Target, 5-hydroxyisourate hydrolase: MSRSHITTHVLDTGTGRPAVGVSARLDRQTPDGWQEVAEGTTDDDGRITSLGPEALEAGTYRIDFETGSYFAAANTETFFPSVSLIFELTDPAQHYHVPLLISPFAYSTYRGS

Starting nanobody: QVQLQESGGGLVQAGGSLRLSCAASGSDGIPLVEDWDRQAPGKQRELVATIDFNGVPAYADSVKGRFTISRDNAKNTVYLQMNSLKPEDTAVYYCNALYLPAEDKYEFYWGQGTQVTVSS

Predicted structure:
Amino acid sequence: MSRSHITTHVLDTGTGRPAVGVSARLDRQTPDGWQEVAEGTTDDDGRITSLGPEALEAGTYRIDFETGSYFAAANTETFFPSVSLIFELTDPAQHYHVPLLISPFAYSTYRGS
Amino acid sequence: QVQLQESGGGLVQAGGSLRLSCAASGSDGIPLVEDWDRQAPGKQRELVATIDFNGVPAYADSVKGRFTISRDNAKNTVYLQMNSLKPEDTAVYYCNALYLPAEDKYEFYWGQGTQVTVSS
Repeated sequence: MSRSHITTHVLDTGTGRPAVGVSARLDRQTPDGWQEVAEGTTDDDGRITSLGPEALEAGTYRIDFETGSYFAAANTETFFPSVSLIFELTDPAQHYHVPLLISPFAYSTYRGS
Repeated sequence: QVQLQESGGGLVQAGGSLRLSCAASGSDGIPLVEDWDRQAPGKQRELVATIDFNGVPAYADSVKGRFTISRDNAKNTVYLQMNSLKPEDTAVYYCNALYLPAEDKYEFYWGQGTQVTVSS
């Protein structure tokens, strides 16, 4: 199974488990604003490996994670209703892994590999 | 195999201070995230403080301004400095850590807990 050019992995550090069922949307920046490229939902290991096409053009992209809905389903209040990550895809020959570590009152991200 | 050991708990009067330590052994590196959680009798465990791999801390509203989380990477030890303690801070305090030894693997470890009792 091939994977999308952009992938992500959401881990719930408050519970020590992958964050399952987190919805995300991938957008590309255009002169007219943001254009939707894809949507996905994290699997049982907290991953989205099919988030758009296998090859994307260079550009500015945004992933919007519906983390508020994730915590609400667990009866957990959170400070963040959602998380948006904006990043540059500068070399189309490289893969881009954009993970997200979440808890009810904090998150962290880094460029993965 | 990573093992986490909490220490520094005890009995303290309201308004007092304690410093909890969580020492990690068997680790080859710095965890991505380390947390302090607490659980009072009959209550659900709650997240108290977190510190990420960049050393950036965050706190629950109930302890903000009174508690400070920090990490000493050379000693593989995370601390929770607890000041201005209140009876409602009475709980068992647990440390935990998330490691990512490989891109498709994660490991999450919990300590055994240390009791903190705050008397009025």

The site combines strand residues of the target, including L11 and L101, with loops bearing T13, F105 and Y110. The binder's L32 and L98 meet L101, its V33 and F108 meet T13, and its L47, A58 and A60 gather around F105. Numbering is sequential along each chain and follows no antibody scheme. All structures and binding outcomes here are computational estimates, and none has been measured. Each trial mutates the binder and is compared with the incumbent, the best design so far.

## Trial 1: D35Q + D104F

Both mutations remove an acid: D35 in CDR1 grazes the target's T13 and G14, and D104 in CDR3 grazes its R47. The variant is predicted to bind worse and has no reliable pose. Losing a negative charge near the arginine could matter, but the two changes cannot be separated.

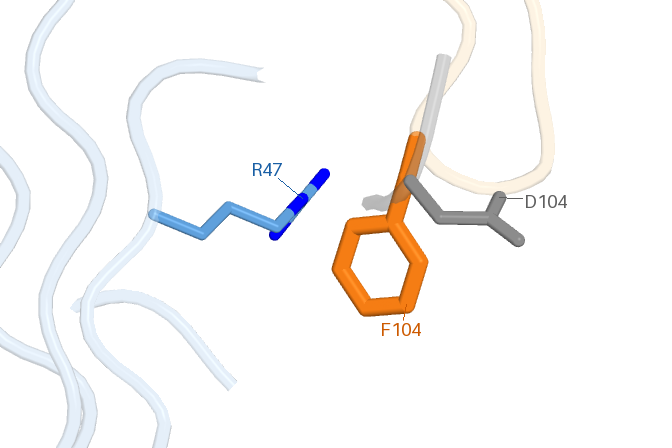
D104F beside target R47, with the variant overlaid on the earlier pose; in all close-ups the old side chain is gray, the new one orange and target residues blue. These views use one predicted model apiece and draw its polar contacts as dashes; the text goes by what most predictions agree on, which may be fewer bonds.

## Trial 2: V33P + D52K

V33 in CDR1 rests against the target's T13, while D52 in CDR2 lies at the edge of its S108. This pair scores below the incumbent, and its placement is uncertain. Proline may distort CDR1, or the long, positive lysine may fit poorly where a short acid sat.

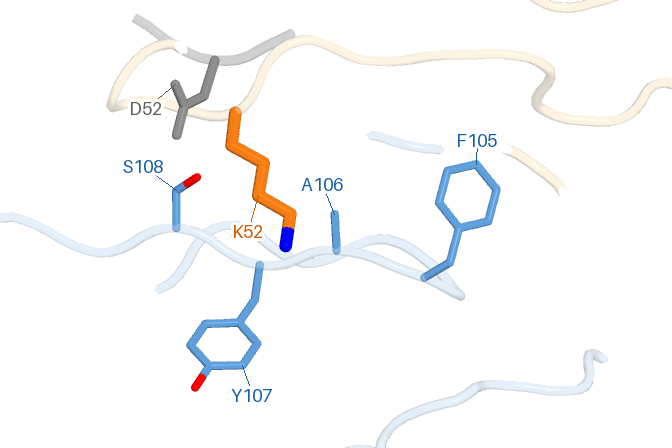
D52K, overlaid on the earlier pose, with target F105, A106, Y107 and S108.

## Trial 3: Y59R + N96Q

Y59 in CDR2 has only slight contact with the target's F105, as does N96 in CDR3 with its T13. The modelled interaction gets much stronger, and the variant becomes the incumbent. R59 remains marginal, but Q96 now hydrogen-bonds to the backbone of T13. Glutamine's extra methylene plausibly brings the amide within reach, although arginine may share the credit.

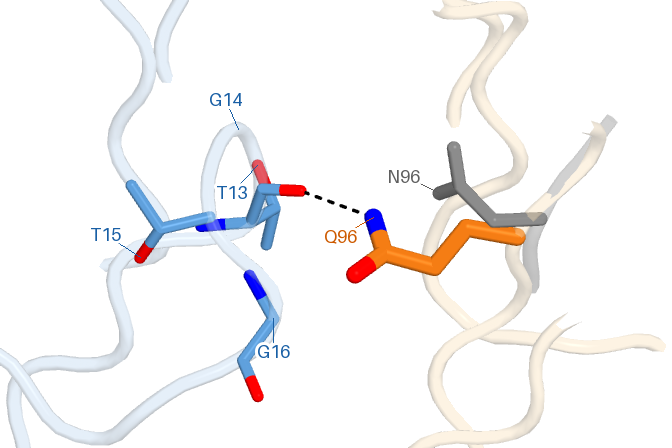
N96Q with target T13, G14, T15 and G16.

## Trial 4: T50A + F53M

In the incumbent's CDR2, T50 leans on the target's F105 and F53 on its Y110. With both replaced, the design ranks far lower and cannot be placed with confidence. Alanine is smaller and methionine has no ring, so either may weaken the packing against these aromatic residues.

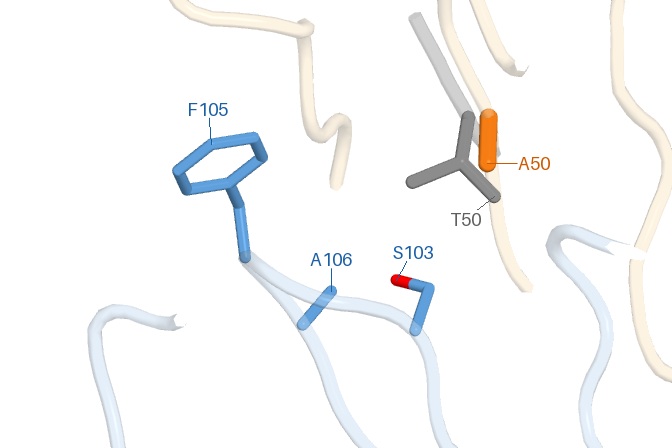
T50A with target S103, F105 and A106.

## Trial 5: K105D

This mutation reverses the charge of a CDR3 lysine that just reaches the target's R47. Predicted binding is much worse, and no dependable pose emerges. An acid might seem a natural partner for arginine, and the contacts do not explain the loss. Repulsion within the already acidic CDR3 is one possibility.

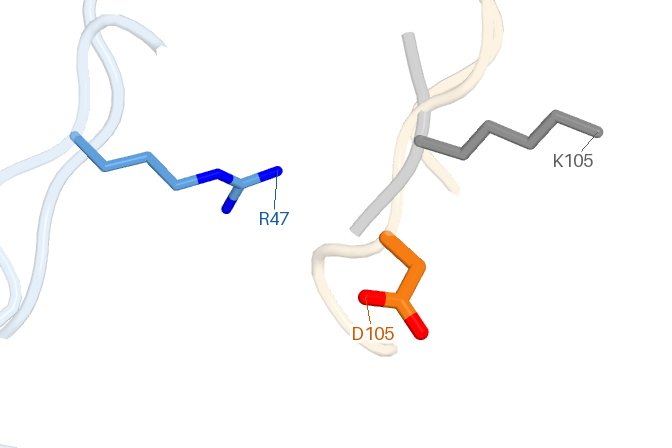
K105D beside target R47.

## Trial 6: D35L + R59Y

Leucine replaces the aspartate bordering the target's T13 and G14, and R59, at the fringe of its F105, reverts to tyrosine. The variant scores far below the incumbent, with its orientation unresolved. Position 35 may need a small polar residue, or R59 may matter more than its slight contact suggests.

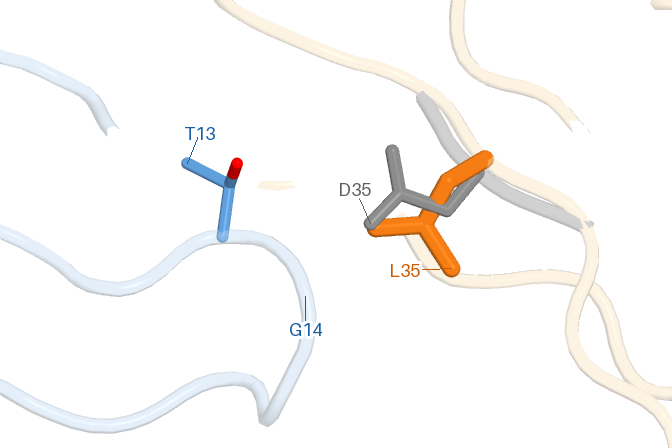
D35L, overlaid on the earlier pose, with target T13 and G14.

## Trial 7: N54K

N54 in CDR2 has no consistent contact with the target. The lysine variant is predicted to bind better and takes over as incumbent. K54 finds no regular partner either, so the contacts leave the gain unexplained. An effect on loop shape or overall charge is conceivable.

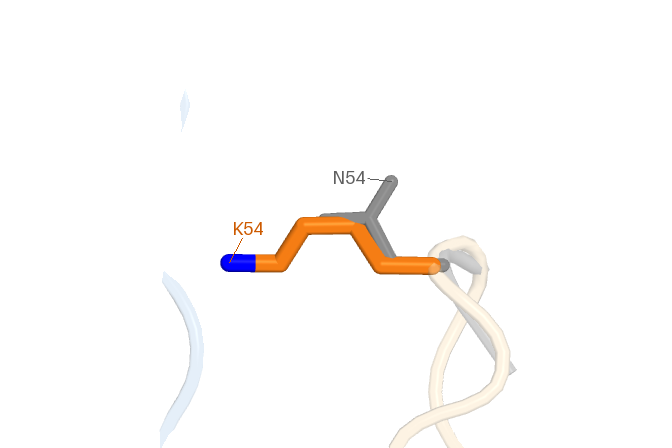
N54K, with no target residue close enough to be drawn.

## Trial 8: R59Y + Q96N

Both mutations of trial 3 are reversed while K54 stays. R59 skims the target's F105, and Q96 bonds to its T13 backbone. The modelled interaction gets much weaker, with no convincing pose. This supports the value of the R59 and Q96 pair, again without apportioning it.

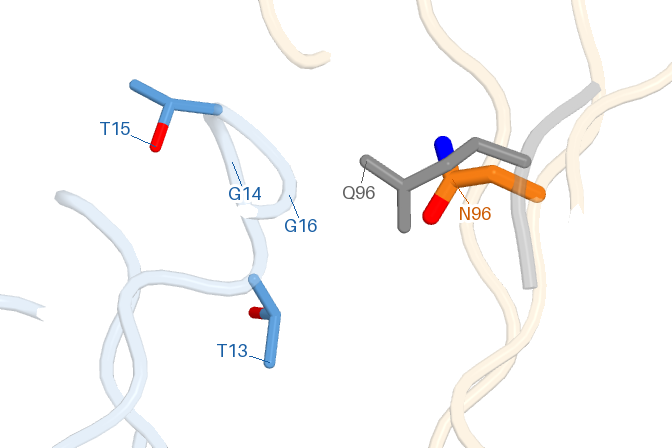
Q96N with target T13, G14, T15 and G16.

## Trial 9: D35Y

D35, in light contact with the target's T13 and G14, is now changed alone. Tyrosine ranks far lower and leaves the complex poorly defined. Glutamine and leucine also appeared in lower-ranked variants, though with other mutations. All three are larger than aspartate and uncharged, suggesting limited room or a need for the acid.

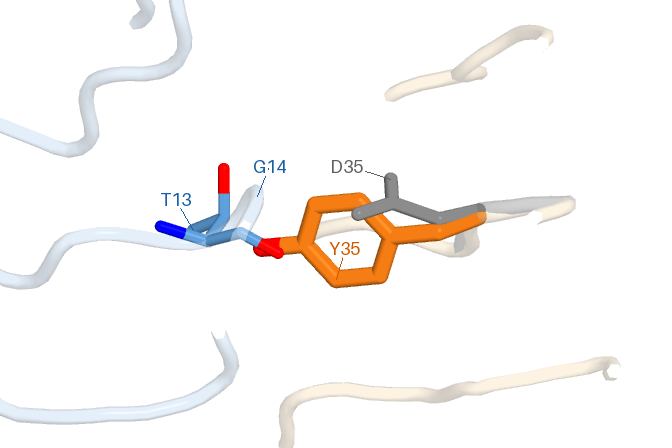
D35Y, overlaid on the earlier pose, with target T13 and G14.

## Trial 10: K54N + Y106F

K54, which has no regular partner, reverts to asparagine. Y106 in CDR3, which lies against the target's H9, L11, P18 and D45 and hydrogen-bonds to D45, loses its hydroxyl. The design is predicted to bind much worse and has no settled position. Phenylalanine cannot make that bond, a plausible cost, but the reversion also undoes an earlier gain.

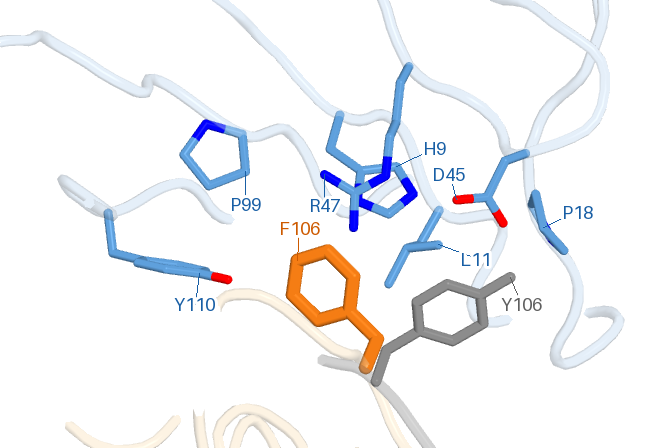
Y106F with target H9, L11, P18, D45, R47, P99 and Y110.

## Trial 11: E103D

E103 in CDR3 bonded to the target's S113 in the starting design but has no persistent contact in the incumbent. The shorter acid scores below it. D103 also lacks a partner, and the binder's Y106 loses its packing against target D45, hinting at a small shift in the loop.

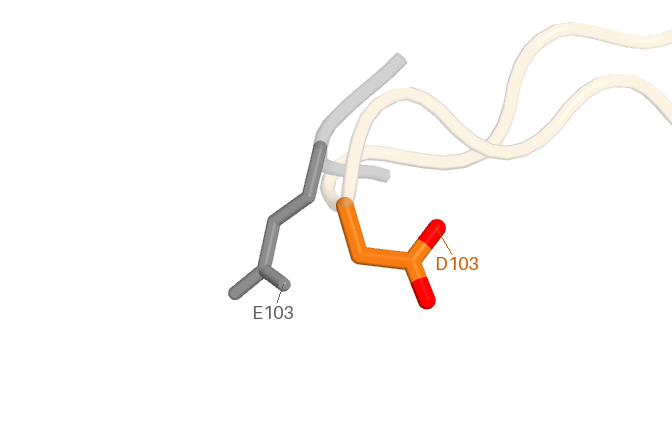
E103D, with no target residue near enough to be drawn.

## Trial 12: F53L + F108V

Two phenylalanines become aliphatic: F53 meets the target's Y110, and F108 in CDR3 spreads over its L11, T13, G16 and R17. The modelled interaction weakens greatly, and no trustworthy pose remains. The smaller side chains probably cover less surface, though either could be responsible.

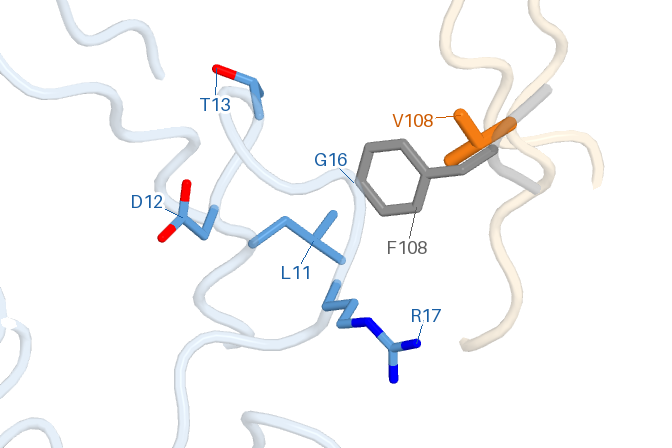
F108V with target L11, D12, T13, G16 and R17.

## Trial 13: F53S

Here only the ring against the target's Y110 is replaced, by a small polar side chain. The variant ranks far below the incumbent. S53 has no lasting contact, the binder's D52 loses its hydrogen bond and packing with target S108, and its V33 parts from target L101. The ring seems to steady neighbouring contacts too, consistent with the methionine and leucine variants.

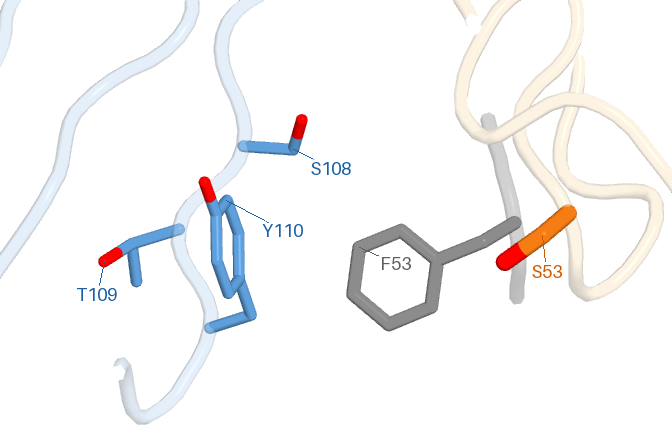
F53S with target S108, T109 and Y110.

## Trial 14: F108L

Leucine alone replaces the ring covering the target's L11, T13, G16 and R17. It is predicted to bind much worse, without a well-defined pose. Hydrophobicity is apparently not enough, perhaps because a flat ring lies better against the backbone exposed at glycine.

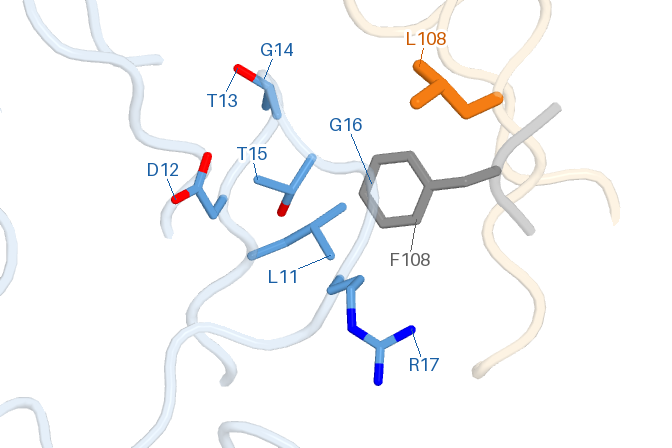
F108L with target L11 and the stretch from D12 to R17.

## Trial 15: D104E + F108M

The acid bordering the target's R47 is lengthened, and a flexible chain replaces the F108 ring on the patch between target L11 and R17. This combination scores far lower and gives no firm placement. Loss of the ring could suffice, as with leucine, so D104E cannot be judged separately.

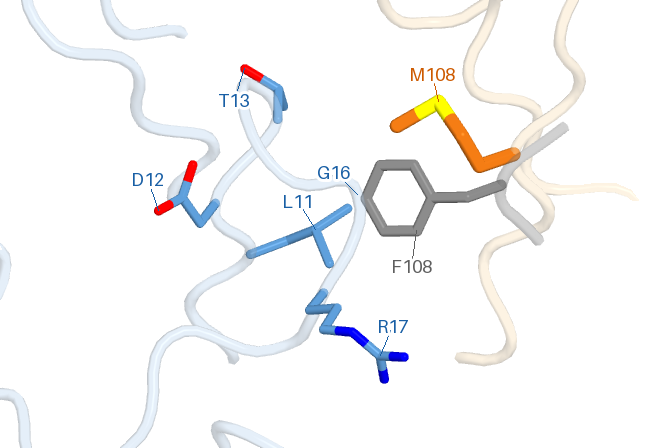
F108M with target L11, D12, T13, G16 and R17.

## Trial 16: L100I + Y106G

In CDR3, L100 touches the target's Y110, while Y106 contacts its H9, L11 and P18 and bonds to D45. Predicted binding falls sharply, and the pose becomes uncertain. Glycine removes the whole side chain and loosens the loop, probably the larger disturbance, although isoleucine is not tested alone.

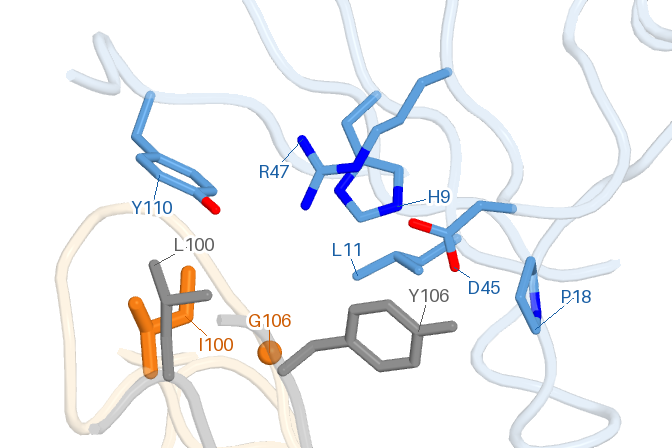
Y106G + L100I with target H9, L11, P18, D45, R47 and Y110.

## Trial 17: T50V + F108I

T50, now only brushing the target's F105 and A106, trades its hydroxyl for a methyl. Isoleucine replaces F108 over target L11, T13, G16 and R17. The design ranks much lower, with no credible pose. Every aliphatic replacement of F108 accompanies a large drop, which points to a need for the ring and says little about T50V.

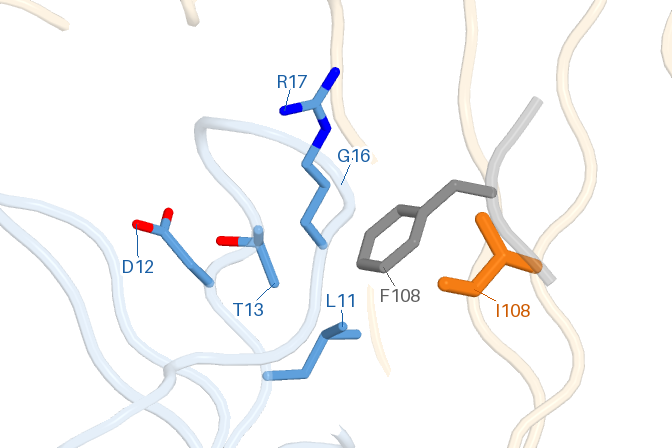
F108I with target L11, D12, T13, G16 and R17.

## Trial 18: P101I + E103D

Neither P101 nor E103 in CDR3 holds a regular contact with the target. Together, the mutations score above the incumbent and are carried forward. I101 has no consistent partner, but D103 now rests against target S113. The binder's Y106 leaves D45 and hydrogen-bonds to target Y110, with which L100 loses its packing. Since E103D alone ranked lower, the gain appears to need P101I, perhaps because removing proline lets the loop rearrange.

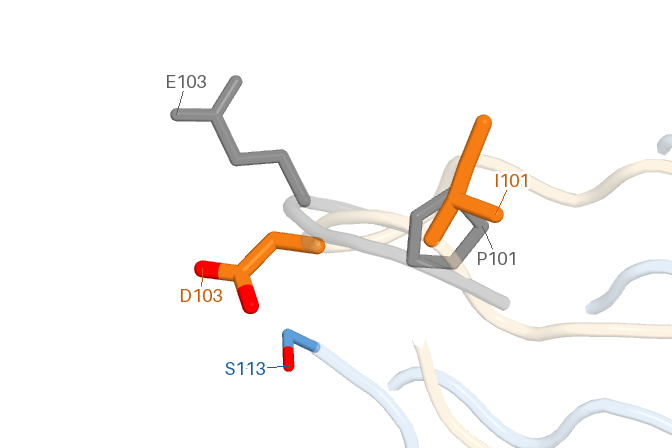
E103D + P101I with target S113.

## Trial 19: L98E + D103L

L98 in CDR3 sits against the target's L11 and L101, and D103 against its S113. The modelled interaction gets far weaker, and the binder cannot be reliably positioned. Burying a charge between leucines is a likely cost, though leucine at the polar chain end may also contribute.

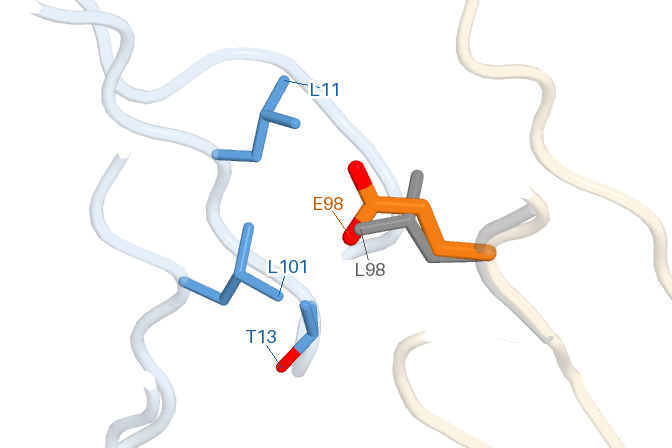
L98E, overlaid on the earlier pose, with target L11, T13 and L101.

## The final design and what the target favors

The best design, from trial 18, carries N54K + Y59R + N96Q + P101I + E103D: QVQLQESGGGLVQAGGSLRLSCAASGSDGIPLVEDWDRQAPGKQRELVATIDFKGVPARADSVKGRFTISRDNAKNTVYLQMNSLKPEDTAVYYCQALYLIADDKYEFYWGQGTQVTVSS

It is predicted to bind much better than the starting nanobody, and its modelled interface is moderately confident.

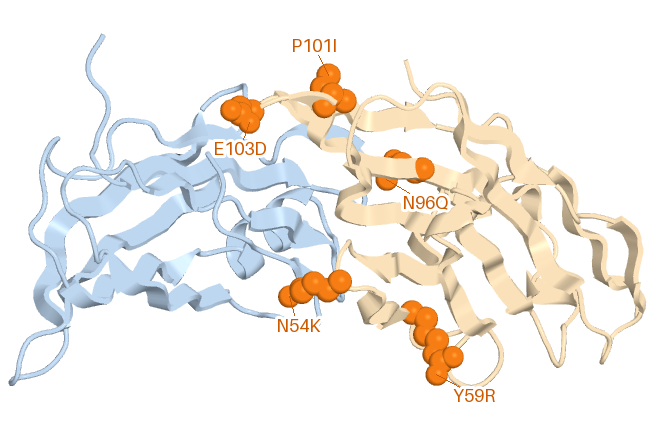
The final complex, with the target pale blue, the binder pale orange and side chains that differ from the start as orange spheres.

The predictions favor a hydrophobic centre flanked by aromatic rings. The binder's L32, V33 and L98 cover target L101, while L47, T50, A58 and A60 surround target F105, though none of these is tested alone. The clearest evidence supports phenylalanine at binder position 108, over target L11, T13, G16 and R17, and at position 53, against target Y110. Binder Y106 offers both a ring for target H9 and L11 and a hydroxyl for hydrogen bonding.

Polar groups complete the modelled interface. Binder Q96, favored together with R59, reaches the target's T13 backbone, and D52 bonds to its S108. Binder D104 forms a salt bridge and a backbone hydrogen bond with target R47 and also bonds to H97. K54 and the pairing of I101 with D103 are favored too, although neither K54 nor I101 has a regular target contact.

The predictions argue against giving up the binder's rings at 53 and 108, placing a bulky residue at 35, reversing the charge at 105 or shortening E103 while P101 remains. Less certainly, they disfavor an acid at 98 and any trimming of Y106.